# Tuning a nanobody against a dinitrogenase iron-molybdenum cofactor biosynthesis protein

The starting design was a 121-residue nanobody that sat with all three CDR loops against a dinitrogenase iron-molybdenum cofactor biosynthesis protein from Candidatus Verstraetearchaeota. All structures and binding changes here were computed, not measured.

Target sequence: MKLAIVTDDGVNVSKHFGRAPYYLVVEVEGSSIKEKRLVPKLGHGQFHHGAHQQESRGPHMGSDQKHRAIINPISDCQVVICGGMGMGAYQSLILNGIRPIITNIDRAEEAIDAYLNGRIEDHPELIH

Starting nanobody: QVQLVESGGGLVQAGGSLRLSCAASGFTFSVWRMEWYRQAPGKEREGVATLLKSGHGTRYADSVKGRFTISRDNAKNTVYLQMNSLKPEDTAVYYCNVYADPGSPILDEYWGQGTQVTVSA

Modelled complex:
Amino acid sequence: MKLAIVTDDGVNVSKHFGRAPYYLVVEVEGSSIKEKRLVPKLGHGQFHHGAHQQESRGPHMGSDQKHRAIINPISDCQVVICGGMGMGAYQSLILNGIRPIITNIDRAEEAIDAYLNGRIEDHPELIH
Amino acid sequence: QVQLVESGGGLVQAGGSLRLSCAASGFTFSVWRMEWYRQAPGKEREGVATLLKSGHGTRYADSVKGRFTISRDNAKNTVYLQMNSLKPEDTAVYYCNVYADPGSPILDEYWGQGTQVTVSA
Repeated sequence: MKLAIVTDDGVNVSKHFGRAPYYLVVEVEGSSIKEKRLVPKLGHGQFHHGAHQQESRGPHMGSDQKHRAIINPISDCQVVICGGMGMGAYQSLILNGIRPIITNIDRAEEAIDAYLNGRIEDHPELIH
Repeated sequence: QVQLVESGGGLVQAGGSLRLSCAASGFTFSVWRMEWYRQAPGKEREGVATLLKSGHGTRYADSVKGRFTISRDNAKNTVYLQMNSLKPEDTAVYYCNVYADPGSPILDEYWGQGTQVTVSA
């Protein structure tokens, strides 16, 4: 199974799904970690700040298209862990078969351990 | 109590077809994802096909797109992998994998024992 942790730095869980530049993708077998790799993620800024990313085309490139582009690098993951996200992103993850978990855990390693040991708590009230 | 039993493997010539079945029993939870994985000798296990919960779609590895089709018969509680235009590179043990949603943040993961597929040149 593969877990994705949304992160700015590969160490801490990001509170901002849309802005974060990376996923920490963790491949596990049972409760043992096989591999960790830092995967580039299309960030919120690449859609808002890109000189050729047409903000005026936002209505034509619907939020589903933007979320698919953001989600595509982790489409083989079963779970994604983040400190917060918008409802649109949350729903897009579910539609793409990726279980979203909203955590208040700050450290990626602690969030991974909490998941693997069945101790992680979900905080869907933190969806915006 | 949850059991996954794969069947339908065997020896087939290149260009032939096989249909794998995964019979599931003992489920009291909703199914989140159903997947087929394969492992060739000396290689890492790789994902082949994914069936998302009803109405959410399917995914395939690039190496099998257009040749393989995942499906489900809810009445029989069975997942299928239709494999067409088989190649020697498709030779592997094929595993059925199910993720169930028990109503907690943690998905429950179940595996079958696997079924051998051998494609001769």

Numbering runs sequentially along each chain. In CDR1, Trp32 lay across target Ile94 and Gly97 through Arg99, while Arg33 hydrogen-bonded to the target backbone. In CDR2, Leu52 and Arg59 met target Asn96. In CDR3, Asp101 formed a salt bridge with target Arg99, and Pro105, Ile106 and Leu107 covered a largely hydrophobic patch including target Val79, Ile101 and Tyr115.

## 1. Y99R, P105N and I106F

Looking at Y99R, P105N and I106F, the predicted binding verdict was strongly unfavorable compared with the start. Binder Tyr99 had rested against target Met1 and Gln78, Pro105 against Ile101 and Asp122, and Ile106 against Tyr115 and Gly118. The mutant could not be placed reliably, perhaps because charge, loop rigidity and bulk all changed at once.

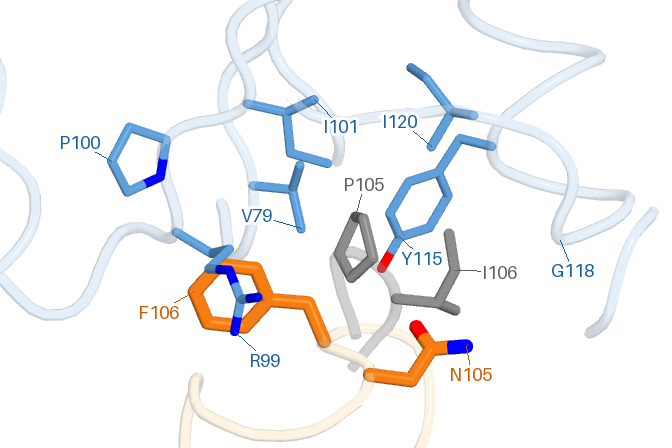
P105N and I106F near target Ile101 and Tyr115, with old side chains gray, new ones orange and target residues blue. Each close-up shows one of several predicted models, with close polar atoms joined by dashes; the text counts only contacts that most of the models share.

## 2. S104D, P105W and L107T

In the S104D, P105W and L107T mutant, predicted recognition of the target was far poorer than at the start. Binder Leu107 had contacted target Val79 and Arg99, a surface that the shorter, polar threonine may cover badly. Tryptophan also replaced a compact proline, and with no dependable pose, the effects could not be separated.

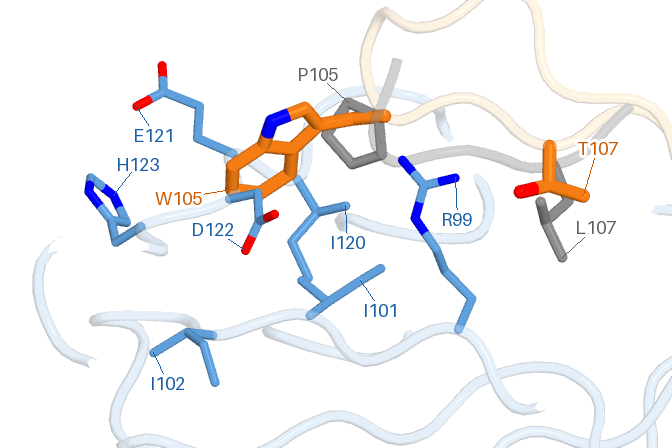
P105W and L107T beside target Arg99, Ile101 and Asp122.

## 3. P105G, I106R and D108E

With P105G, I106R and D108E, interaction was predicted to be heavily disfavored, leaving the start as the best design so far. No clear binding mode emerged. Binder Asp108 had lacked a steady target partner, so the likelier causes were loosening the loop at Pro105 and putting a charge where Ile106 had met target Tyr115.

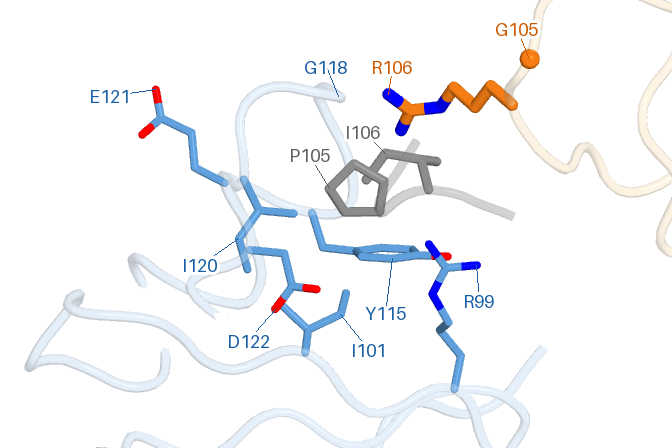
P105G and I106R near target Ile101, Tyr115 and Gly118.

## 4. L52Q and D101W

For L52Q and D101W, the computed verdict was very unfavorable against the start. Binder Leu52 had leaned on target Asn96, and Asp101 had paired with target Arg99. Tryptophan cannot make that salt bridge, a plausible reason why the mutant found no convincing pose, although the glutamine may have contributed.

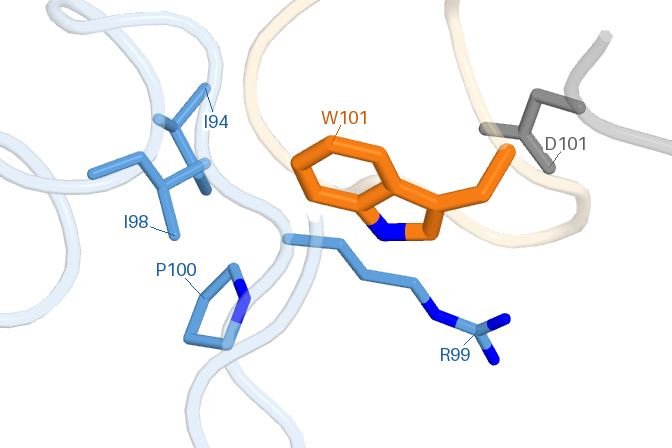
D101W with target Ile94, Arg99 and Pro100.

## 5. K53V and S104G

In the K53V and S104G mutant, modelled recognition was better, making it the best design so far. Binder position 53 had no steady target contact before or after, and Gly104 kept serine's backbone hydrogen bond to target Arg99.

Elsewhere, binder Trp32, Arg33 and Leu107 gained packing against target Pro100, Gly97 and Gln78, respectively. Binder Glu35 lost its hydrogen bond to target Gln78, and Arg59 lost part of its hold on Asn96. Glycine may have let the loop settle differently, but neither mutation was tested alone.

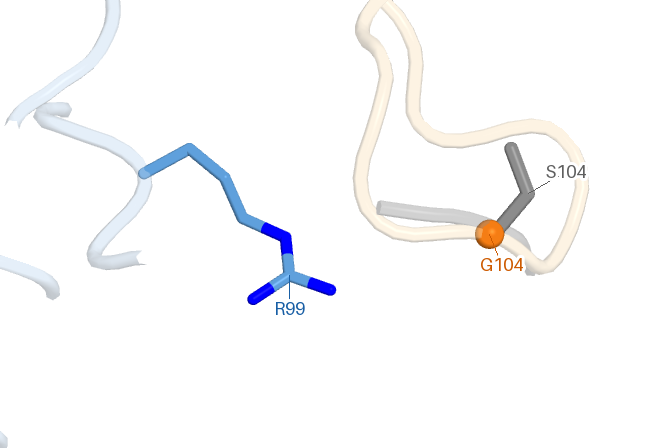
S104G next to target Arg99.

## 6. S54I, D101E and I106V

With S54I, D101E and I106V, interaction was predicted to be favored over mutant 5, and all three were carried forward. Binder Ile54 still touched target Ile94 but gave up serine's hydrogen bond to its backbone. Glu101 preserved the salt bridge to target Arg99, while Val106 kept target Tyr115 and Gly118 and lost Ile120. The longer acid may have reached its partner more comfortably, though the contacts alone did not explain the gain.

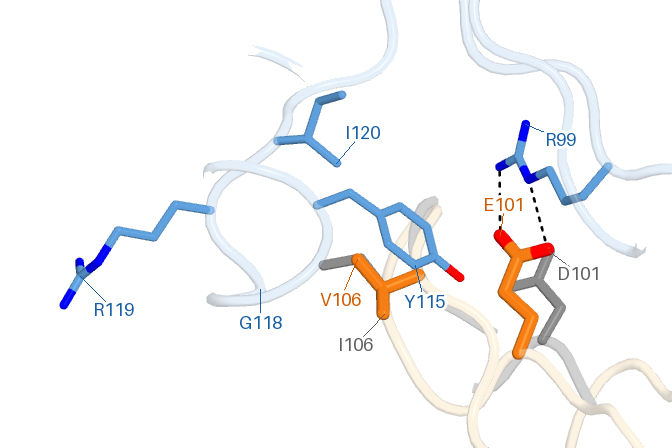
I106V and D101E near target Arg99, Tyr115 and Gly118.

## 7. L52Y and D108L

Looking at L52Y and D108L, the predicted verdict was unfavorable relative to mutant 6. Binder Tyr52 retained target Asn96 and added Gly97, while position 108 still had no steady partner. Extra contact was therefore no guarantee of improvement. The ring may have fitted awkwardly, or losing the aspartate may have disturbed CDR3.

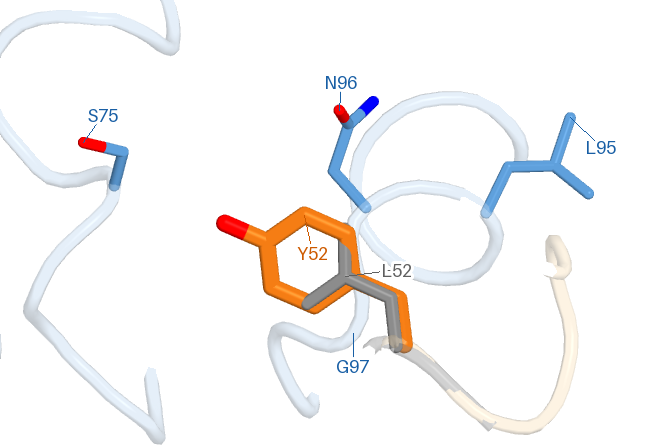
L52Y beside target Asn96 and Gly97.

## 8. L52Y, Y99N and P102S

In the L52Y, Y99N and P102S mutant, computed recognition was much poorer than in mutant 6. Binder Tyr99 had touched target Met1 and Gln78, whereas Pro102 had made no lasting contact. The new pose was too uncertain to read, but a second setback involving Tyr52 suggested that a large ring suited the spot beside target Asn96 poorly.

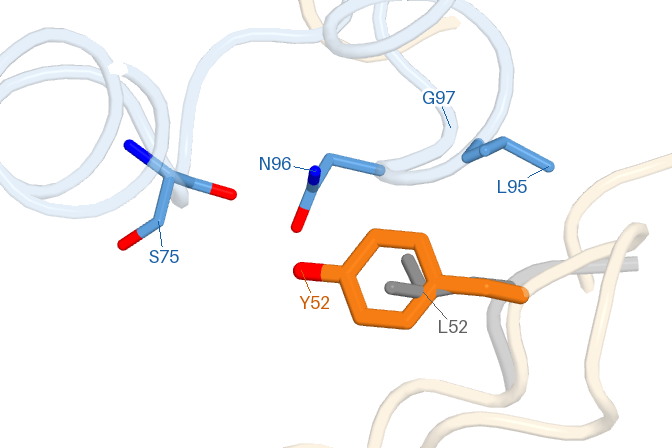
L52Y near target Leu95, Asn96 and Gly97.

## 9. L52G, V106T and E109W

With L52G, V106T and E109W, modelled interaction was strongly disfavored, and mutant 6 stayed ahead. Glycine removed the side chain that had met target Asn96, threonine brought a hydroxyl to the contact with target Tyr115, and tryptophan replaced a glutamate that had only grazed target Met1. Any of these could explain the lack of a reliable pose.

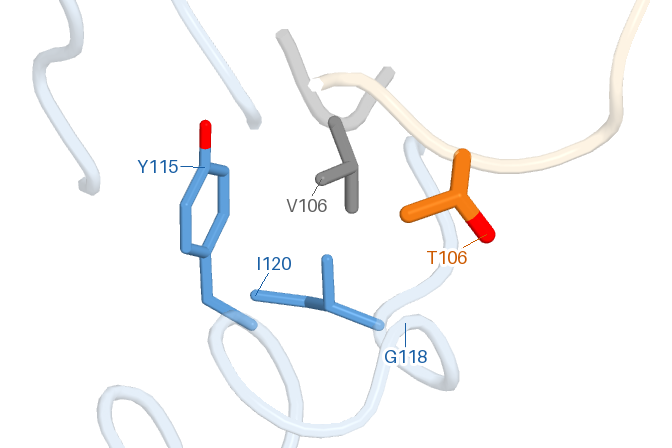
V106T with target Tyr115, Gly118 and Ile120.

## 10. G55D, E101R and G104S

For G55D, E101R and G104S, the predicted verdict was sharply unfavorable against mutant 6. No trustworthy complex emerged. Charge reversal was the leading suspect, since binder Arg101 would face target Arg99 where a salt bridge had been. Ser104 had been tolerated in the starting nanobody, although the new Asp55 near target Leu95 may also have hurt.

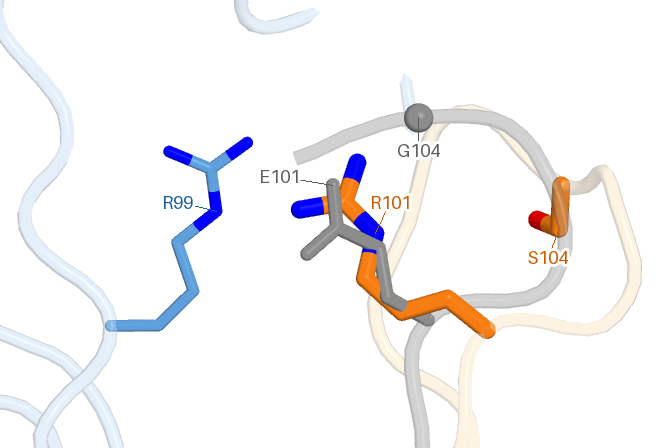
E101R and G104S beside target Arg99.

## 11. P105K, L107M and E109D

In the P105K, L107M and E109D mutant, predicted recognition fell far below that of mutant 6. Binder Pro105 had nestled against target Ile101, Ile120 and Asp122, and Leu107 against Gln78, Val79 and Arg99. Flexible lysine and methionine may have failed to reproduce those compact shapes, but the new contacts could not be established.

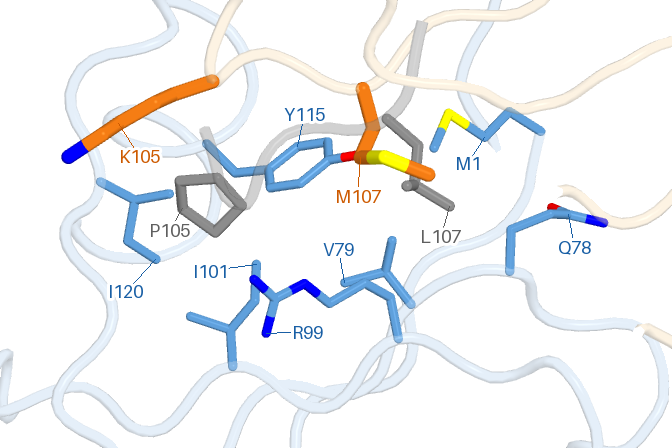
L107M and P105K near target Val79, Arg99 and Ile101.

## 12. S30P, Y99N and P102S

With S30P, Y99N and P102S, interaction was predicted to be favored, and this became the best design so far. Binder Asn99 kept target Gln78 but released Met1, which binder Glu109 now contacted. Pro105 gained a backbone hydrogen bond to target Arg99, while Trp32 lost target Pro100.

Binder positions 30 and 102 had no steady target contacts, so any effect probably came through loop shape. Y99N and P102S had also appeared in mutant 8, which suggested that Tyr52, or the absence of Pro30, had been the problem there.

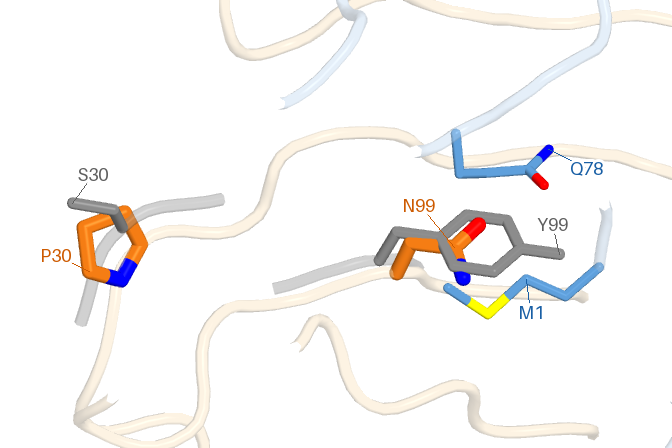
Y99N and S30P, shown with target Met1 and Gln78.

## 13. G55W, V106I and L107Y

Looking at G55W, V106I and L107Y, the computed verdict was very unfavorable against mutant 12. The nanobody had no well-defined placement. Its earlier versions had accommodated Ile106, so suspicion fell on the aromatics: Tyr107 may have crowded leucine's site by target Val79, and Trp55 added bulk where glycine had just brushed target Ile94 and Leu95.

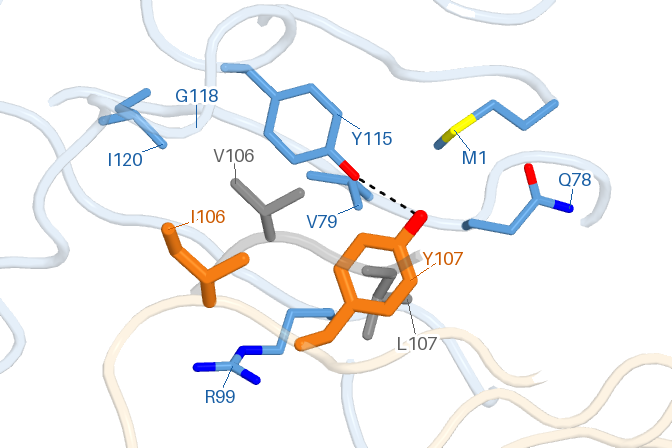
L107Y and V106I near target Val79, Arg99 and Tyr115.

## 14. F29L, I54S and N99Y

In the F29L, I54S and N99Y mutant, modelled recognition was poorer than in mutant 12. Binder Ser54 lay against target Ile94, Tyr99 regained target Met1, and Trp32 and Arg33 added packing. However, Glu109 lost target Met1, and Pro105 lost its backbone bond to target Arg99. This reversal suggested that asparagine allowed a better CDR3 arrangement, though F29L could have acted indirectly.

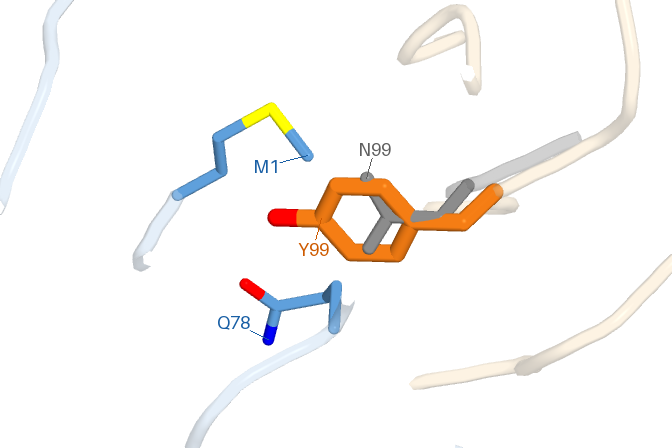
N99Y beside target Met1 and Gln78.

## 15. L52I and L107G

With L52I and L107G, interaction was predicted to be strongly disfavored relative to mutant 12. Glycine deleted the side chain that had covered target Gln78, Val79 and Arg99, the likeliest reason that no credible pose remained. Isoleucine's different branching beside target Asn96 and Gly97 could also have mattered.

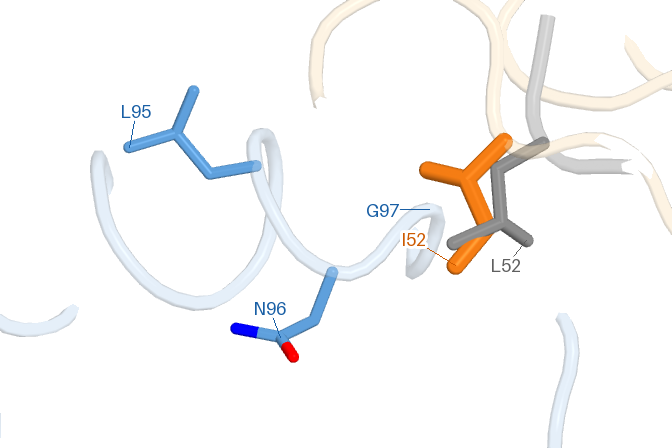
L52I near target Leu95, Asn96 and Gly97.

## What this target wants from a binder

The best design overall was mutant 12, with far better predicted binding than the start and a confidently modelled interface. It carried S30P, K53V, S54I, Y99N, D101E, P102S, S104G and I106V.

Final nanobody: QVQLVESGGGLVQAGGSLRLSCAASGFTFPVWRMEWYRQAPGKEREGVATLLVIGHGTRYADSVKGRFTISRDNAKNTVYLQMNSLKPEDTAVYYCNVNAESGGPVLDEYWGQGTQVTVSA

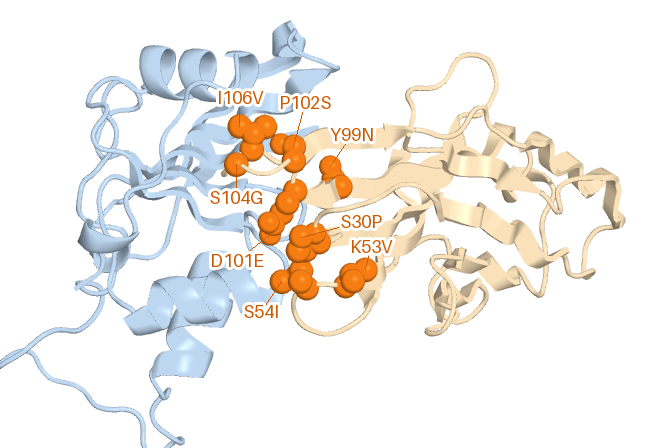
The final complex, with the target pale blue, the binder pale orange and side chains that differ from the start as orange spheres.

The predictions favored a binder built around target Arg99, with an acid at binder position 101 for the salt bridge, Trp32 and Leu107 for packing, and Pro105 for a backbone hydrogen bond. Binder Arg33 bonded to the backbone of target Ser75, Cys77 and Gly97, Arg59 bonded to target Asn96, and framework Glu44 paired with target Lys34. These three and Trp32 were never mutated, so their importance was inferred from the structure alone.

Compact side chains were preferred around that center: Leu52 against target Asn96 and Gly97, Pro105 against Ile101 and Ile120, and valine or isoleucine at 106 against Tyr115. Binder Asn99 and Gly104 accompanied improvements, possibly by helping CDR3 settle.

The predictions disfavored mutants that removed the binder's acid at 101, made position 106 polar or aromatic, enlarged Gly55, or replaced Leu52, Pro105 or Leu107. Because mutations always came in groups, these preferences remained inferences. The predicted gains came from keeping the chemistry of those anchors while adjusting the loop residues around them.